A loop tyrosine marks the centre of this site: in the starting complex, one face of the binder's first helix gathers around its aromatic ring. The target is a DinB superfamily protein from Flavobacteriales, and the binder is a small helical protein. Every structure and every binding effect described here is computed, not measured, and may be mistaken.

Target sequence: MNSTIILQHLNETRRRSILLWKSVPEEHLLWRPDTEAMNFLEIVRHVVGADHGWLKILQGENMRNYSSPFTNRAFSTVEDELKFAAPFRAEFLDYIQNLQGQELLKKDLAHPGVAELKIRGEYILRTAYHEAVHAGQFLNYMRQLNIDRPNIWD

Starting binder sequence: SRVFSPFLKVFMFFPGLFPDFEEFYGFLRANGFSLEELISETAEAIRQLEEALASGDGDEPDAAFSRSEQERGLAAARRFYDFLRRKR

That tyrosine is the target's Tyr66, and Val10, Phe13 and Phe14 of the binder all lie against it. Nearby, the binder's Leu17 meets the target's Trp54, while Phe27 reaches Ile57, Met63 and Pro112. This is the greasy half of the interface. The other half is charged. Binder helix 4 faces the target's Arg32, Glu36 and Glu42, and places Glu71 against Arg32, Arg79 against Glu36, and Arg72 against Glu42. Between the two halves, the binder's Glu37 pairs with the target's Arg64, and its Glu23 pairs with Arg126.

Each variant below is compared with the incumbent, the best design so far. A variant replaces the incumbent only if it is predicted to bind better.

### Trial 1: p.Phe13His/p.Gly26Ala

For the p.Phe13His/p.Gly26Ala variant, the predicted strength of binding shrinks, and the starting design remains the incumbent. Phe13, in helix 1, touches the target's Gly49, Gly53, Tyr66 and Ser68; His13 keeps only Tyr66. Gly26, in helix 2, merely grazes Pro112 and Gly113, and Ala26 grazes Val114 instead. Leu17 gains contact with His46 and His130, but Gly16 loses its backbone hydrogen bond to His130 and Phe65 leaves Thr71. A likely reason is that histidine, smaller and more polar than phenylalanine, covers this surface less well. The two mutations arrive together, so neither can be blamed alone.

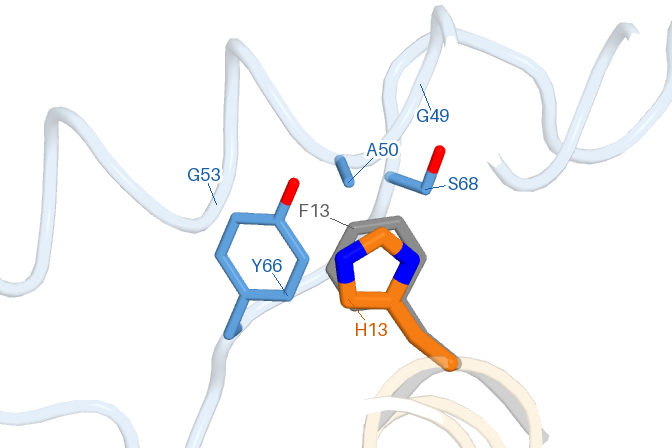
Close-up of p.Phe13His, with the old side chain in gray, the new one in orange and target residues including Gly49, Gly53, Tyr66 and Ser68 in blue. Each close-up shows one of several predicted models, with close polar atoms joined by dashes; the text follows the consensus of the predictions, so the two can differ.

### Trial 2: p.Arg72Val

The interaction between the target and the p.Arg72Val variant is predicted to suffer badly, so the incumbent stands. Arg72 sits in helix 4, where it forms a salt bridge with the target's Glu42 and lies along Glu36, Ala37 and Met38. It also sits close to Arg32, a like charge. The model of the variant gives no placement reliable enough to read contacts from Val72. What is certain is that valine has no charge to offer Glu42, and losing that pairing probably contributes to the drop.

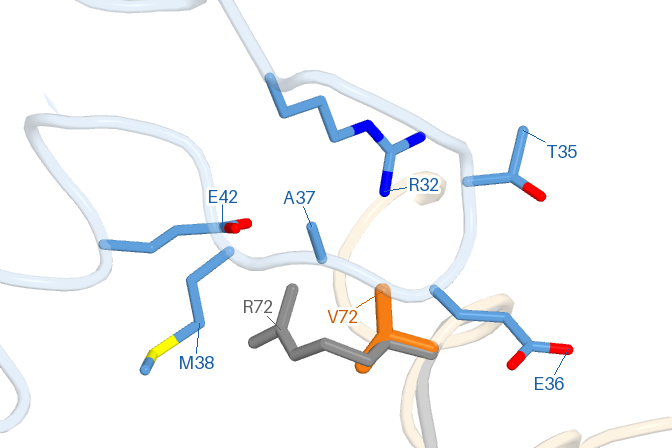
Close-up of p.Arg72Val, laid onto the earlier design's pose, near the target's Arg32, Glu36, Ala37, Met38 and Glu42.

### Trial 3: p.Pro15Val

The p.Pro15Val variant is predicted to bind the target better, and it becomes the new incumbent. Residue 15 lies in helix 1 and has no lasting contact with the target as either proline or valine, so any benefit must be indirect. Around it, Val10 now reaches Asn65 as well as Tyr66, and Leu17 adds His46 and His130, while Gly16 gives up its backbone hydrogen bond to His130. Proline restricts the backbone in a way valine does not, so the mutation may let this stretch settle differently. The new contacts alone are a weak explanation, since the same ones appeared in the first trial alongside a poorer prediction.

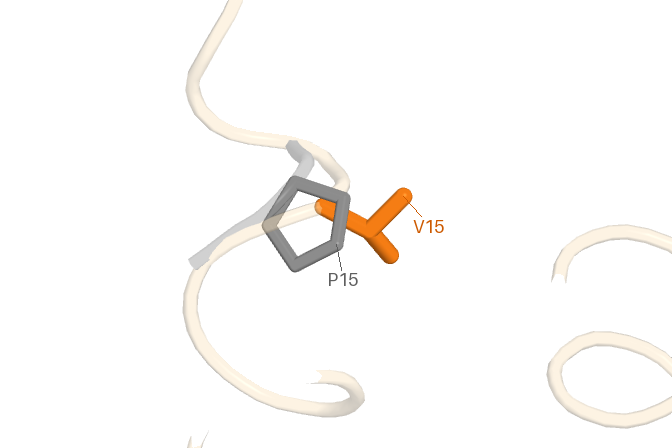
Close-up of p.Pro15Val, where no target residue is close enough to be drawn.

### Trial 4: p.Phe13Leu/p.Glu23Leu

Binding affinity following p.Phe13Leu/p.Glu23Leu turns out much lower by prediction, and the incumbent, which carries Val15, is kept. Leu13 still touches the target's Tyr66 and Ser68 but loses Gly49 and Gly53. In helix 2, Glu23 had paired with the target's Arg126; Leu23 rests on His111 and Pro112 instead. An uncharged side chain cannot replace that salt bridge, which plausibly accounts for part of the loss. How much belongs to each mutation is not resolved here.

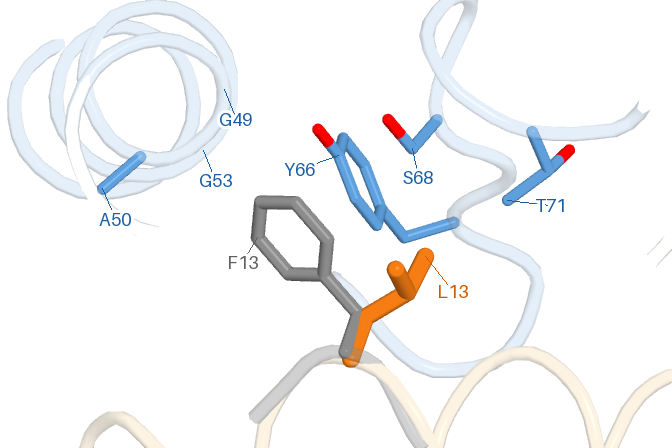
Close-up of p.Phe13Leu beside the target's Gly49, Gly53, Tyr66 and Ser68.

### Trial 5: p.Glu71Arg/p.Arg72Asn

Now, when it comes to p.Glu71Arg/p.Arg72Asn, predicted binding to the target gets much worse, and the incumbent is unchanged. Both residues are in helix 4. Glu71 had formed a salt bridge with the target's Arg32; Arg71 leans on Thr35. Arg72 had paired with Glu42 and covered Glu36, Ala37 and Met38; the side chain of Asn72 makes a hydrogen bond to the backbone of Glu36. Contacts by Asn31, Phe65 and Ala75 fade as well. The joint loss of two opposite-charge pairs is the probable cause, though the shares cannot be separated.

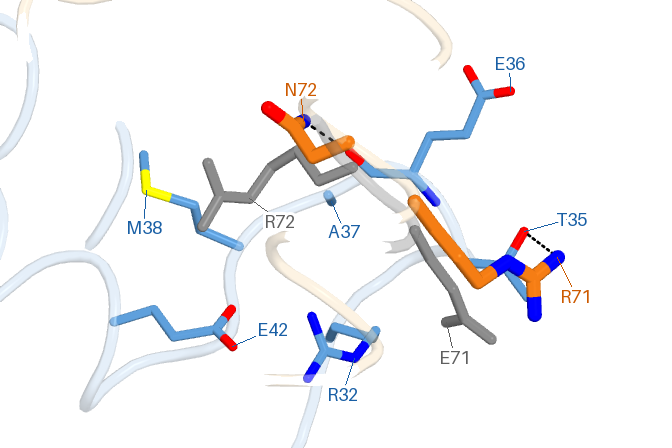
Close-up of p.Glu71Arg and p.Arg72Asn near the target's Arg32, Thr35, Glu36 and Glu42.

### Trial 6: p.Pro19Met

Think of p.Pro19Met as a neutral edit for predicted binding; the incumbent stays. Residue 19 sits in a loop at the margin of the interface. Proline brushes the target's Arg126, and methionine brushes both Arg126 and Tyr129. Methionine is longer and more flexible, but such a light touch probably adds little.

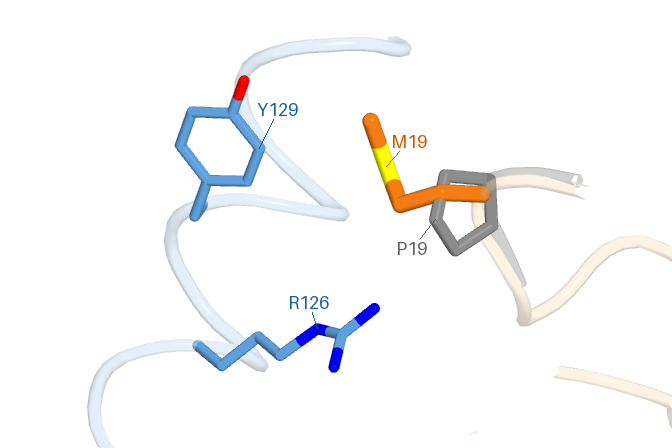
Close-up of p.Pro19Met near the target's Arg126 and Tyr129.

### Trial 7: p.Glu22Arg

For the p.Glu22Arg variant, the predicted strength of binding persists, and the incumbent is retained. Glu22, in helix 2, has no lasting contact with the target, and Arg22 only skims Gly113. The charge is fully reversed, yet no charged partner is engaged before or after, which likely explains why so little changes.

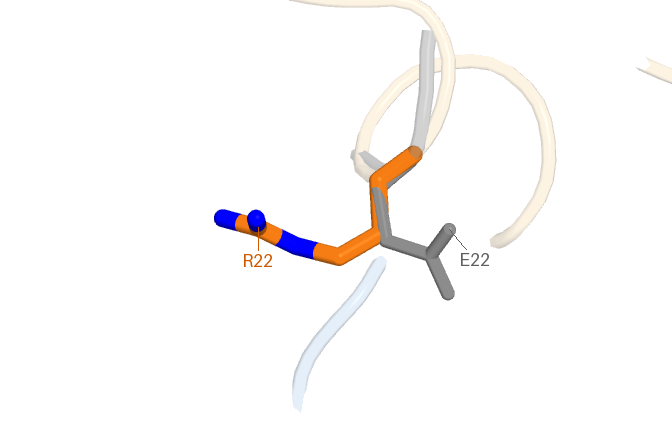
Close-up of p.Glu22Arg, where no target residue is close enough to be drawn.

### Trial 8: p.Glu69Asp

The interaction between the target and the p.Glu69Asp variant is predicted to suffer, so the incumbent holds. Glu69, in helix 4, lies against the target's Phe75 and Glu42, even though Glu42 carries the same charge. Asp69 keeps the unfavourable charge nearby but loses the contact with Phe75. Arg72 also loses its salt bridge with Glu42, and Asn31 its backbone hydrogen bond to Asn62. Aspartate is shorter by one carbon, and that lost reach is a reasonable explanation.

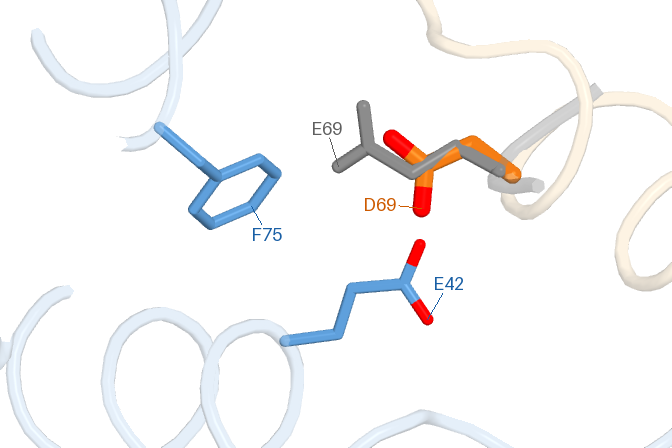
Close-up of p.Glu69Asp near the target's Glu42 and Phe75.

### Trial 9: p.Val10Thr/p.Gly16Asp

The p.Val10Thr/p.Gly16Asp variant is predicted to bind the target about as well, and the incumbent stays. In helix 1, Val10 rests on the target's Asn65 and Tyr66; the side chain of Thr10 instead hydrogen-bonds to the backbone of Arg64 and Tyr66. In the loop that follows, Gly16 gives up its backbone hydrogen bond to His46, and Asp16 only grazes His46 and His130. Elsewhere, Pro6, Lys9 and Asp62 gain contacts while Phe65 loses Thr71. The gains and losses may simply offset each other, so this pair does not show that either mutation is harmless alone.

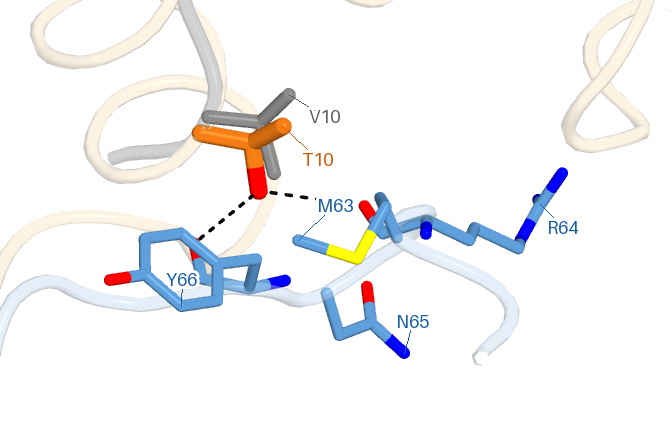
Close-up of p.Val10Thr near the target's Met63, Arg64, Asn65 and Tyr66.

### Trial 10: p.Glu23His/p.Phe33Met

Binding affinity following p.Glu23His/p.Phe33Met turns out much lower by prediction, leaving the incumbent in place. Glu23 again loses its salt bridge with the target's Arg126, and His23 makes only slight contact with Pro112 and Gly113. Phe33, in the loop after helix 2, lies on Arg64, and Met33 keeps that contact. Asn31 loses its backbone hydrogen bond to Asn62. The missing acid at 23 is the clearest change, but methionine's contribution is not isolated.

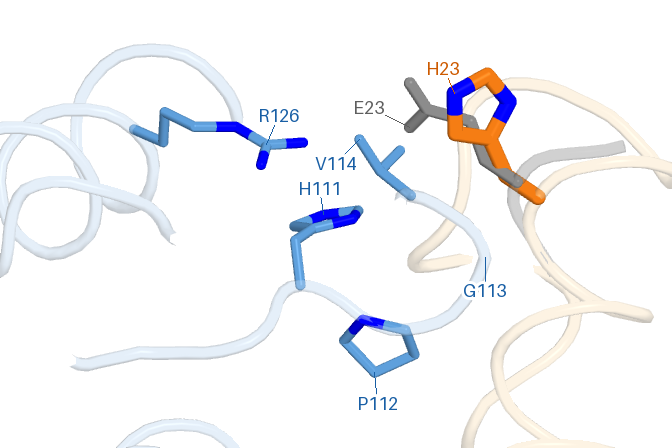
Close-up of p.Glu23His near the target's Pro112, Gly113 and Arg126.

### Trial 11: p.Val10Ala

Now, when it comes to p.Val10Ala, predicted binding to the target gets worse, and the incumbent remains. Val10 rests on the target's Asn65 and Tyr66, whereas Ala10 makes only faint contact with Arg64 and Tyr66. Alanine is smaller and offers no hydrogen-bonding side chain in exchange, so the loss of nonpolar surface is the likely cause.

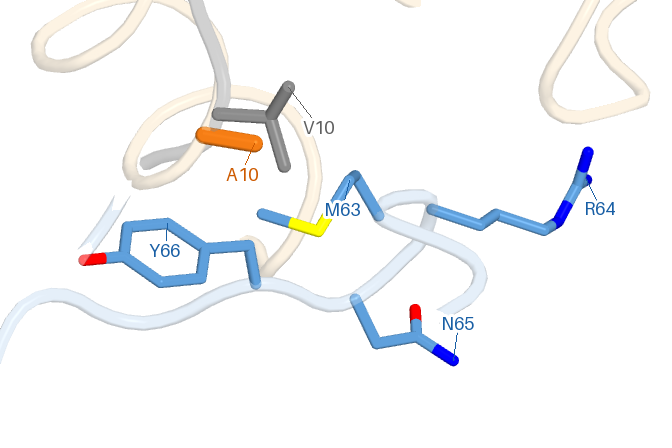
Close-up of p.Val10Ala near the target's Arg64, Asn65 and Tyr66.

### Trial 12: p.Gly26Tyr/p.Asn31Phe

Think of p.Gly26Tyr/p.Asn31Phe as a downgrade to predicted binding; the incumbent stays. Both positions are in helix 2. Tyr26 gains a firmer contact with the target's Gly113. Asn31 had used its side chain to hydrogen-bond to the backbone of Met63, and its own backbone to reach Asn62. Phe31 covers Asn62, Met63 and Arg64 but makes neither hydrogen bond. More contact surface evidently does not compensate in the prediction, perhaps because phenylalanine's side chain cannot hydrogen-bond as asparagine's does. The pair leaves the blame shared.

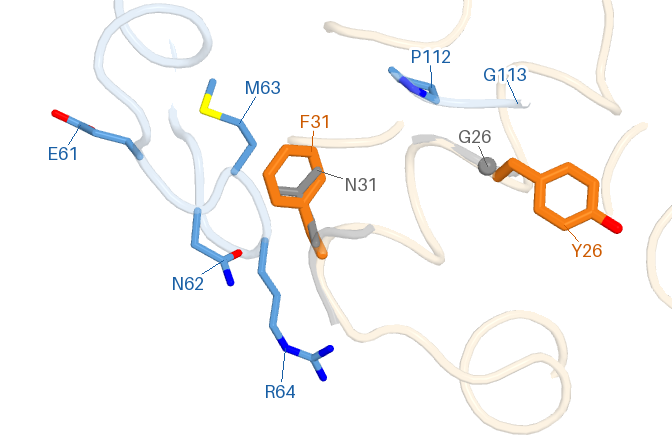
Close-up of p.Gly26Tyr and p.Asn31Phe near the target's Asn62, Met63, Arg64 and Gly113.

### Trial 13: p.Glu23Thr

For the p.Glu23Thr variant, the predicted strength of binding shrinks, and the incumbent is kept. Here position 23 changes alone. Glu23 pairs with the target's Arg126; Thr23 has no lasting contact with the target at all. Threonine is polar but uncharged, so the lost salt bridge is the natural explanation, and this time no second mutation clouds it.

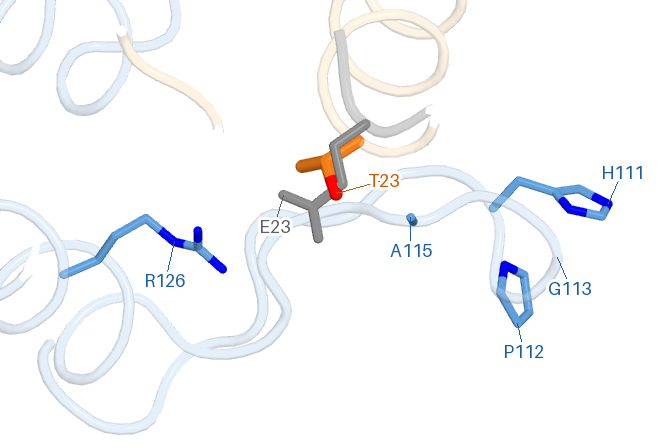
Close-up of p.Glu23Thr near the target's His111, Pro112 and Arg126.

### Trial 14: p.Val10Gln

The interaction between the target and the p.Val10Gln variant is predicted to suffer, so the incumbent holds. The side chain of Gln10 hydrogen-bonds to the backbone of the target's Arg64 and Tyr66, much as Thr10 did, but the nonpolar contact with Asn65 and Tyr66 goes. Leu17 also loses His130, Asn31 loses Asn62, and Phe65 loses Thr71. Gaining hydrogen bonds is therefore not enough here; the larger polar side chain may disturb its surroundings.

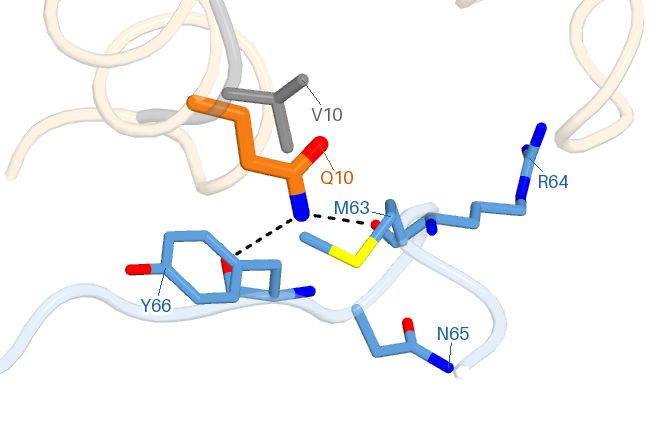
Close-up of p.Val10Gln near the target's Arg64, Asn65 and Tyr66.

### Trial 15: p.Phe24Tyr/p.Phe33Tyr

The p.Phe24Tyr/p.Phe33Tyr variant is predicted to bind the target worse, and the incumbent remains. Residue 24, in helix 2, has no lasting target contact in either form. Tyr33 stays on the target's Arg64, as Phe33 did. The only recorded loss is Val10's contact with Asn65. Each mutation adds a hydroxyl group, but the contacts do not explain why that should cost binding.

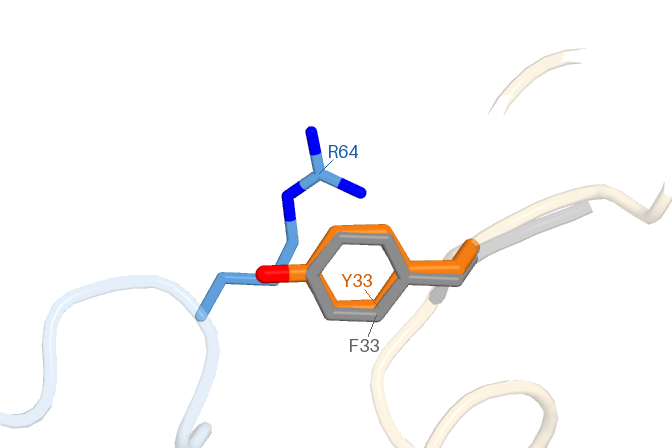
Close-up of p.Phe33Tyr near the target's Arg64.

### Trial 16: p.Phe13His/p.Arg72Val

Binding affinity following p.Phe13His/p.Arg72Val turns out higher by prediction, and this variant becomes the incumbent, with Val15 retained. His13 keeps the target's Tyr66 and Ser68 but leaves Gly49 and Gly53. Val72 gives up Glu36 and the salt bridge with Glu42, yet still covers Ala37 and Met38. Phe14 gains Gly53, while Gly16 and Asp62 gain backbone hydrogen bonds to His130 and Asn72. Nonpolar valine suits Ala37 and Met38, which may help. Still, both mutations had appeared in poorer variants of the starting design, and the contacts do not settle why they succeed together here.

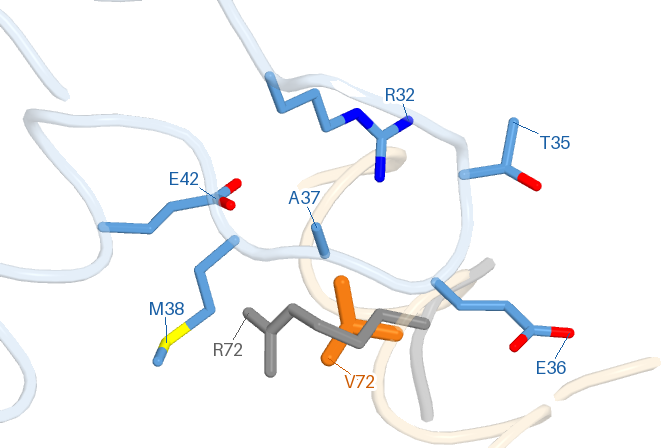
Close-up of p.Arg72Val near the target's Glu36, Ala37, Met38 and Glu42.

### The final design

The best design overall is this last variant, which combines p.Phe13His, p.Pro15Val and p.Arg72Val. It is predicted to bind far better than the starting design.

Final binder sequence: SRVFSPFLKVFMHFVGLFPDFEEFYGFLRANGFSLEELISETAEAIRQLEEALASGDGDEPDAAFSRSEQEVGLAAARRFYDFLRRKR

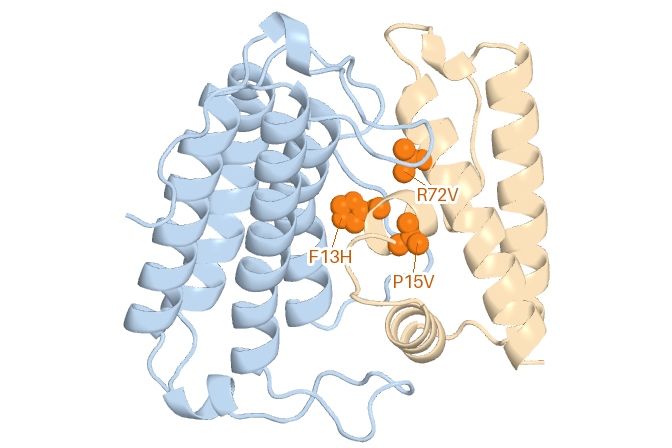
The whole final complex, with the target in pale blue, the binder in pale orange and the side chains that differ from the start as orange spheres.

### What this target wants from a binder

The predictions favor an acid at binder position 23, facing the target's Arg126. Threonine alone weakens the design, and the leucine and histidine variants, each with a second mutation, fare worse still. At position 69, glutamate is preferred to aspartate, apparently for its reach to Phe75.

Position 10 favors a side chain with some nonpolar bulk against Tyr66 and Asn65. Alanine and glutamine both weaken it; threonine holds level, but only alongside another mutation. Asparagine at 31 and phenylalanine at 33 look worth keeping, though every test of them included a second change.

Positions 13 and 72 depend on context. Histidine at 13 and valine at 72 are favored together, with Val15 present, but neither is shown to help alone. In the final model, Glu42 is still served by Ser66 and Ser68, Arg32 by Glu71, and Glu36 by Arg79, so an opposite charge or a hydrogen-bonding group suits this patch. Reversing the charge at 71 is best avoided, with the caution that it was tried only together with a change at 72.

Finally, positions 19 and 22, at the margin, tolerate change but offer little, while position 15 shows that a residue without target contact can still matter.